A minibinder against a cyclic nucleotide-binding domain-containing protein

The target was a cyclic nucleotide-binding domain-containing protein, or possibly one domain of it, with this sequence: MDELFTYLLQFGSLNPRQLDLIASKATPLALPRDAYFLEAGQVSRRVGFLLEGVLRICYYNNQGQEITRNFIDEHHLTTNLRGLEDGLASAEYVQAVTDCRLLVFTKPDWDELAHTIVGWREMVHQMTTRHLHEKLARISPMVSQDATTRYREFLANYPQLANRIPLSYLASFLGMTQSSLSRIRRNIR

The starting design was a 64-residue minibinder: MSEEEKKGLKEFFAQLKEMARNRGESVDELERHLDKYLESDDLEEVLREIKKLLRRRNFDILFI

Co-folded model of the target and the binder:
């Protein structure tokens, strides 16, 4: 719970009564490895806060290939805002890479927080802007970089993830084959 | 914007263009918006415009 409060307080002021309300709406979820927090084709009905583990965002392209777009590590929120706000089906999956523990808000509870807490919408605006800014700073440099450089930048930007995710998911994220990634990992250092 | 932020923006839009191509969609709008954003000094406005573009093109946004 303290991890969630520390995260939220980055984006606005919350008094003890507001923090108690938020805590009363959060429900723990154990999500085993390989299970989905969100499946493509579903409308998102909950917001997760990752306490422990690693999640990934992935989809299948028109050739049936699985593409890993991003990883989510501890103390970050995850949801599909289009589904949550507009009722639209997700184009992507959110999947546990490891066993995960989350705090979950249902859509009705999330909406209640928005109607009850003054400044909540501005906090969500700041969260989405921060997320996008961080994504721009941490995204894989697939267009302008060779495979070895892409892996080195992953290690620099995500030092705690390198040993926590399967090589196949990392290779998908970096836009290379698993065998190429294996060779690069052996040849560095 | 810093050079690092511009690099990140180019890479992000490369991913969006690949997604659009996989969906059979044109990338022309994405290229025009990227060119415009790279010339801007107002990162907050660029981020706001990107959020609108992502919604309009039905690209998902998730918190990290």
């Amino acid at each position: 719970m303290d991890e969630l409060f520390t995260y939220l307080l980055q984006f606005g002021s919350l008094n003890p009564r507001q923090l108690d309300l938020i805590a009363s709406k959060a429900t723990p979820l154990a999500l085993p490895r390989d299970a989905y927090f969100l499946e493509a084709g579903q409308v998102s009905r909950r917001v997760g806060f990752l306490l422990e583990g690693v999640l990934r965002i992935c989809y299948y392209n028109n050739q049936g290939q699985e593409i890993t777009r991003n990883f989510i590590d501890e103390h970050h929120l995850t949801t599909n805002l289009r589904g949550l706000e507009d009722g639209l089906a997700s184009a992507e999956y959110v999947q546990a890479v490891t066993d995960c523990r989350l705090l979950v808000f249902t859509k009705p509870d999330w909406d209640e927080l928005a109607h009850t807490i003054v400044g909540w919408r501005e906090m969500v605006h700041q969260m989405t802007t921060r997320h996008l800014h961080e994504k721009l700073a941490r995204i894989s440099p697939m267009v302008s970089q060779d495979a070895t450089t892409r892996y080195r930048e992953f290690l620099a930007n995500y030092p705690q993830l390198a040993n926590r995710i399967p090589l196949s998911y990392l290779a998908s994220f970096l836009g290379m084959t698993q065998s190429s990634l294996s060779r690069i990992r052996r040849n560095i250092r | 914007m810093s050079e690092e932020e511009k690099k990140g923006l180019k890479e992000f839009f490369a991913q969006l263009k690949e997604m659009a191509r996989n969906r059979g969609e044109s990338v022309d709008e994405l290229e025009r918006h990227l060119d415009k954003y790279l010339e801007s000094d107002d990162l907050e406005e660029v981020l706001r415009e990107i959020k609108k573009l992502l919604r309009r093109r039905n690209f998902d946004i998730l918190f990290i």

The site combined a helical stretch of the target, from Val124 to Val143, with a neighbouring surface built largely of strands and loops, including Ile57, Arg69, Leu77 to Asn80 and Ser90 to Val94. The binder met it with its first and third helices and its C-terminal loop. All structures, and all effects on binding, were computed rather than measured. Each mutant was made from, and compared with, the best design so far, called the template.

1. Lys51Asp with Leu62Ala was predicted to diminish binding. Lys51, in the binder's third helix, had hydrogen-bonded to the target's His125, Thr128 and Thr129, while Leu62, in its terminal loop, had rested against the target's Ile57, Thr79 and Asn80. The mutant could not be placed reliably on the target. Both new side chains were shorter and may have fallen short of these partners, but their effects could not be separated.

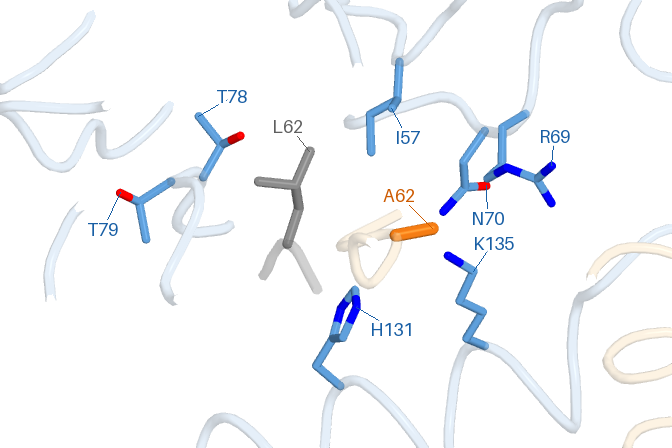
Leu62Ala, overlaid on the template's pose near target Ile57, Thr79 and His131, with the old side chain gray, the new one orange and target residues blue. These views use one predicted model apiece and draw its polar contacts as dashes; a bond that most other predictions lack is treated as absent in the text.

2. The mutant combining Gln15Leu and Ile64Asp greatly underperformed the template in silico. Gln15, in the first helix, had formed a hydrogen bond with the target's Arg69. Ile64, the binder's last residue, had lain against target Asn70 and His131 and made backbone hydrogen bonds with Leu77 and His131. No dependable complex emerged. Losing a polar bond and adding a charge that is costly to bury could both have contributed.

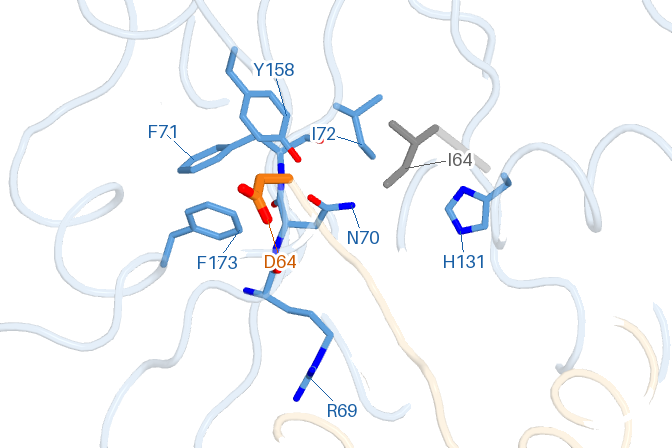
Ile64Asp, overlaid on the template's pose, with target Arg69, Asn70, Ile72 and His131.

3. Gln15Leu alone was predicted to destabilize the complex, and its binding mode was uncertain. A leucine side chain cannot accept a hydrogen bond from the target's Arg69, which plausibly explained the loss. The penalty was smaller than in the preceding double mutant, suggesting that Ile64Asp had done additional harm there.

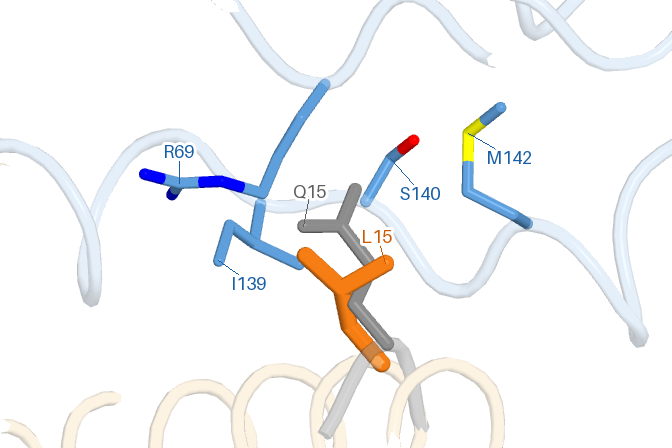
Gln15Leu beside target Arg69, Ile139 and Met142.

4. Phe12Lys was predicted to diminish binding sharply. From the first helix, the phenylalanine ring had nestled among the target's Leu132, Lys135, Leu136 and Ile139. The mutant's contacts could not be established, but lysine would have brought a charge onto a mostly nonpolar patch, close to the like charge of Lys135, while removing a broad hydrophobic surface.

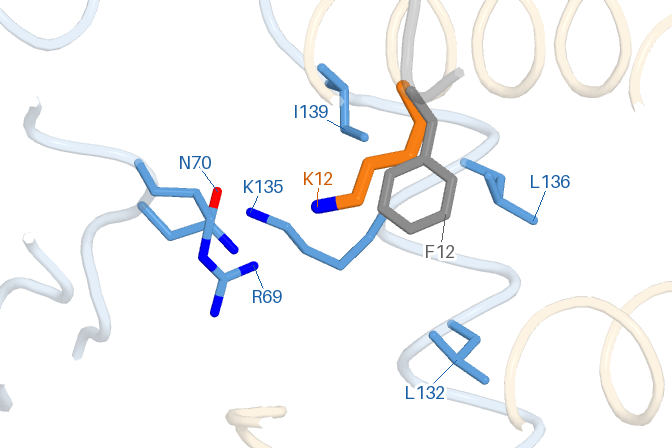
Phe12Lys among target Leu132, Lys135, Leu136 and Ile139.

5. A large predicted destabilization followed Leu47Ala. This leucine of the third helix had covered the target's Thr129, Leu132 and His133, sharing Leu132 with the binder's Phe12. Alanine's methyl group was probably too small to fill that part of the hydrophobic interface, although there was no trustworthy model of the mutant complex to confirm it.

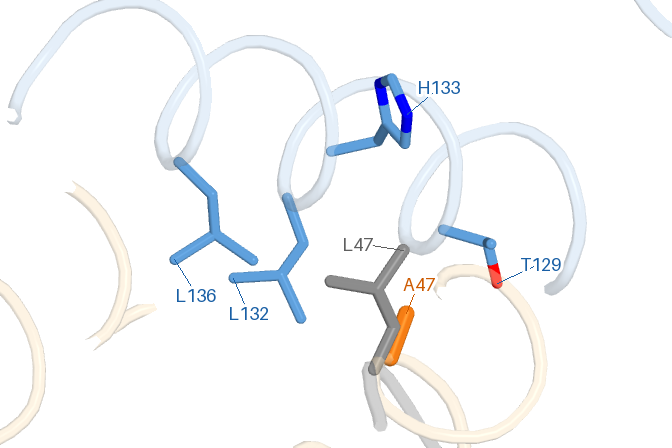
Leu47Ala facing target Thr129, Leu132, His133 and Leu136.

6. Glu5Lys underperformed in silico. Near the start of the first helix, the glutamate had hydrogen-bonded to the target's His133; where the lysine would sit remained unresolved. A carboxylate can accept a hydrogen bond from histidine and a charged lysine cannot, so the reversal may have removed a useful polar contact.

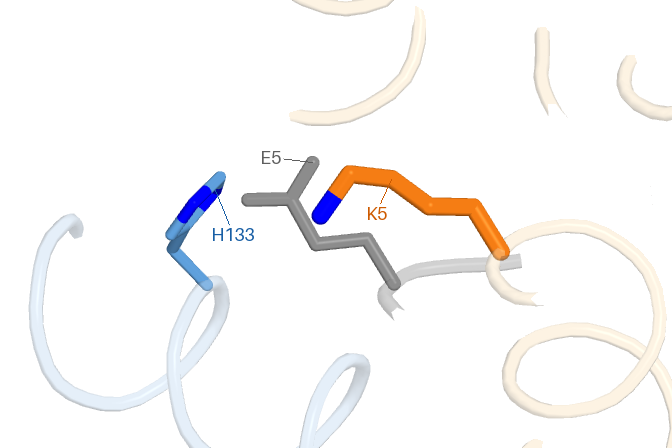
Glu5Lys next to target His133.

7. With Leu62Tyr, binding was predicted to diminish. Leucine had fitted against the target's Ile57, Thr79 and Asn80, with its backbone bonded to His131. The mutant found no convincing arrangement on the target. Tyrosine's long, rigid ring may have been too bulky for the space available to the loop.

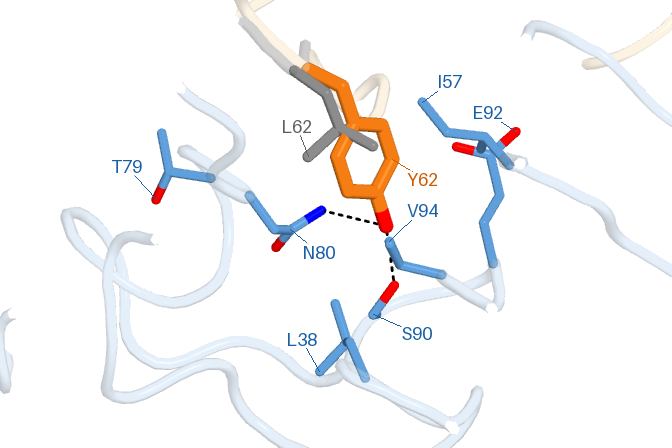
Leu62Tyr with target Ile57, Thr79, Asn80 and Val94.

8. Asp60Ser was predicted to destabilize the complex severely. In the terminal loop, the aspartate had lain against the target's Asn80 and hydrogen-bonded both to that residue and to the backbone of Ala91. Serine, shorter and uncharged, probably could not span these partners. The mutant's position was too uncertain to inspect, but the outcome suggested that Asp60 anchored the loop.

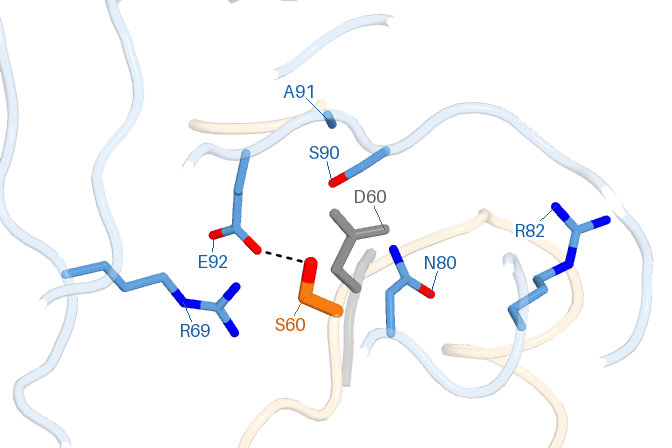
Asp60Ser near target Asn80, Ser90, Ala91 and Glu92.

9. Together, Gln15Tyr and Asp60Gln underperformed by a wide margin in silico and gave no reliable bound structure. The substitutions put at risk the hydrogen bond from position 15 to target Arg69 and those from position 60 to target Asn80 and Ala91. Glutamine, like serine, lacks aspartate's charge and geometry, but the bulky tyrosine could also have been responsible.

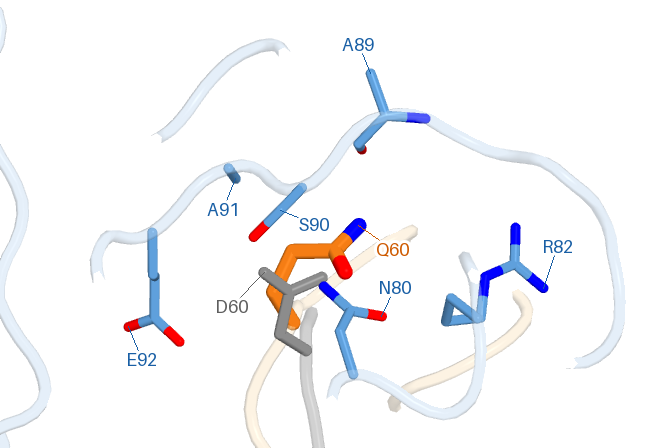
Asp60Gln, overlaid on the template's pose, with target Asn80, Arg82, Ser90 and Ala91.

10. Asn22Glu left predicted binding about the same. The asparagine, in the first helix, had touched the target's Asn61 and Asn62 and made a backbone hydrogen bond to the latter. Glutamate kept only the packing against Asn62, while a new main-chain hydrogen bond joined the binder's Ile61 to the target's Leu81. Gains and losses may have balanced, and the substitution was not kept.

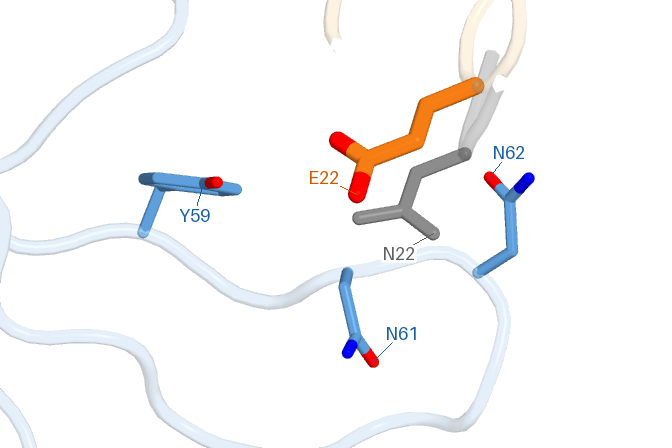
Asn22Glu beside target Tyr59, Asn61 and Asn62.

11. Ile64Ser roughly matched the template in silico. The terminal residue gave up its contacts with target Leu77 and His131, instead lying against Ile72 and bonding through its backbone to Asn70 and Lys135. Elsewhere, the binder's Asn58 replaced its Arg55 in packing against target Arg82. A large hydrophobic side chain thus seemed dispensable at the terminus, where a small neutral one could find other partners. The starting design remained the template.

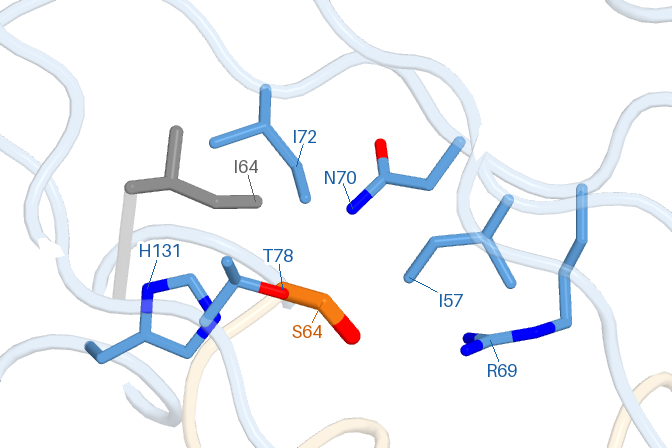
Ile64Ser, with the earlier binder overlaid on the new pose, near target Asn70, Ile72 and His131.

12. Glu11Phe with Asn22Asp was predicted to boost binding, and this mutant became the template. In the first helix, Glu11 had touched only the target's Ile139, whereas phenylalanine also reached Met142 and Val143, a nonpolar surface suited to an aromatic ring. Asp22 kept contact with target Asn61 and exchanged Asn62 for packing and a hydrogen bond with Tyr59. In addition, the binder's Arg55 no longer lay close to the like charge of target Arg82, and its Asn58 gained contacts with Arg82 and the backbone of target Ala89. Wider hydrophobic coverage was a plausible cause, but neither substitution was tested alone.

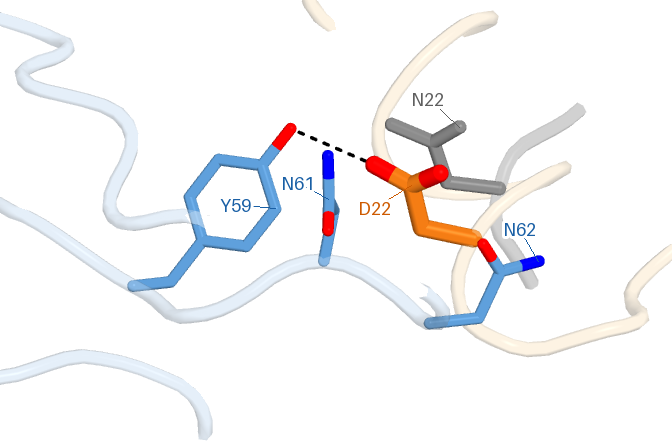
Asn22Asp with target Tyr59, Asn61 and Asn62.

13. Leu62Gln outperformed the new template in silico and was carried forward. In that template's model, Leu62 had contacted only the target's Leu81. Glutamine lay instead against target Ile57, Asn80 and Val94. Unlike tyrosine, it is slender and flexible, and its amide may have suited this partly polar surface. The gain came despite lost packing along the first helix, where the binder's Leu9, Phe11 and Met19 parted from the target's Leu136, Val143 and Tyr59, respectively.

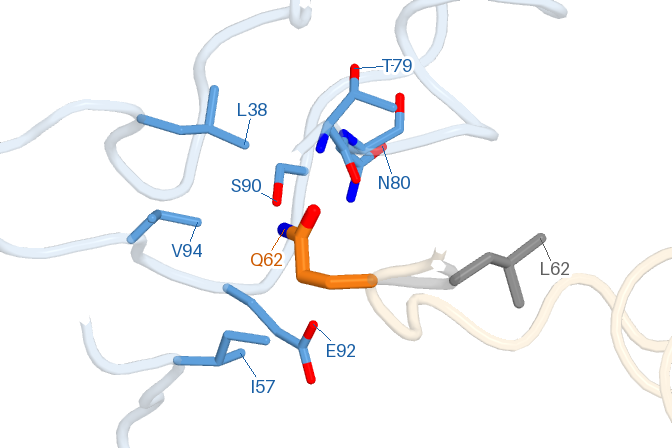
Leu62Gln among target Ile57, Asn80, Glu92 and Val94.

14. Ile61Thr was predicted to stabilize the complex and joined the template. This loop isoleucine had made no persistent contact with the target, and threonine only grazed the target's Glu92, so direct contacts explained little. Further along the loop, however, Phe63 gained packing against target Met127 and His131, and Ile64 against target Leu132. The smaller, more polar residue may have helped its neighbours settle.

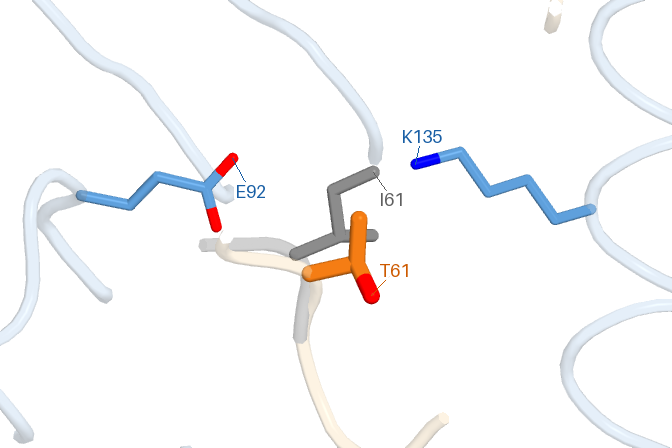
Ile61Thr with target Glu92 and Lys135.

15. Phe63Val was predicted to diminish binding and was set aside. The ring had been lodged among the target's Leu77, Thr79, Leu81, Met127, Thr128 and His131, with a main-chain hydrogen bond to Thr79. Valine touched only target His76 and His131. The binder's Asp60 also lost its bonds to target Asn80 and Ala91, and Gln62 its contact with target Ile57. The first helix regained the packing it had shed earlier, but this apparently could not make up for a loosened loop.

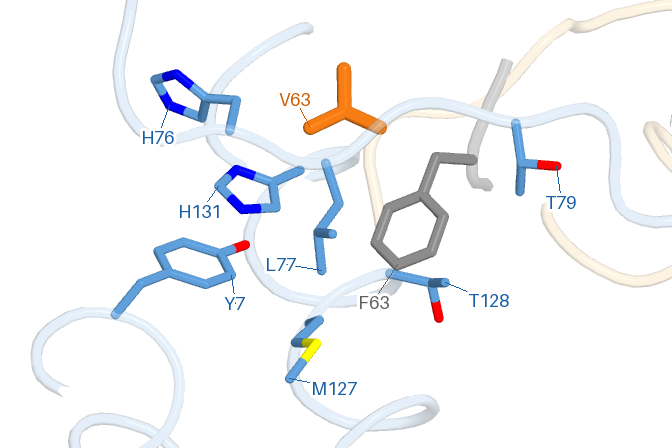
Phe63Val near target His76, Leu77, Thr79, Met127 and His131.

The best design overall was mutant 14, which carried Glu11Phe, Asn22Asp, Ile61Thr and Leu62Gln. It far outperformed the starting design in silico, and its interface was predicted with confidence. Its sequence was: MSEEEKKGLKFFFAQLKEMARDRGESVDELERHLDKYLESDDLEEVLREIKKLLRRRNFDTQFI

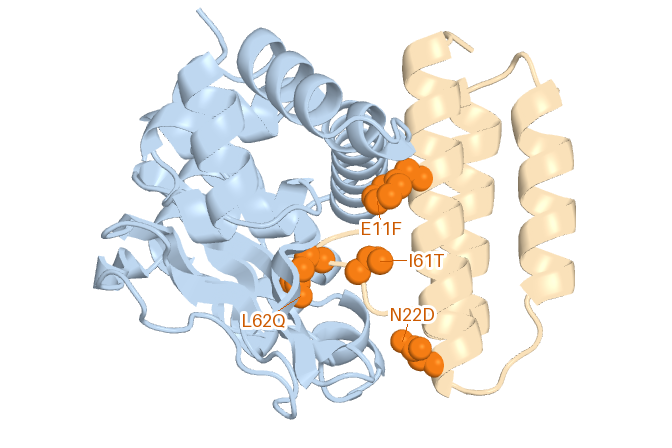
The whole final complex, with the target pale blue, the binder pale orange and the side chains from Glu11Phe, Asn22Asp, Ile61Thr and Leu62Gln as orange spheres.

The predictions favored a binder with large hydrophobic side chains at its main points of contact: Phe12 and Leu47 against the target helix around Leu132, and Phe63 between that helix and the target's Leu77 and Thr79. The binder's Phe11 extended this coverage to target Ile139 and Met142, although its predicted benefit was seen only together with Asp22, which bonded to target Asn62 in the final model.

Around these residues, the predictions favored well-matched polar groups. The binder's Asp60 ended up hydrogen-bonded to target Asn80 and Ser90 and to the backbone of Ala91 and Glu92. Its Gln62 bonded to target Glu92, and its Glu5 to target His133. The binder's Lys51 reached target His125, Thr128 and Thr129, though its contribution was never isolated. Threonine was preferred to isoleucine at binder position 61, and glutamine to leucine at 15, even though Gln15 showed no contact in the final model. Position 64 tolerated serine, and position 22 glutamate.

The changes to avoid in the binder, on these predictions, were a positive charge at 5 or 12, a smaller side chain at 47 or 63, a bulky ring at 62, loss of the aspartate at 60 and, less certainly, an acidic side chain at 64.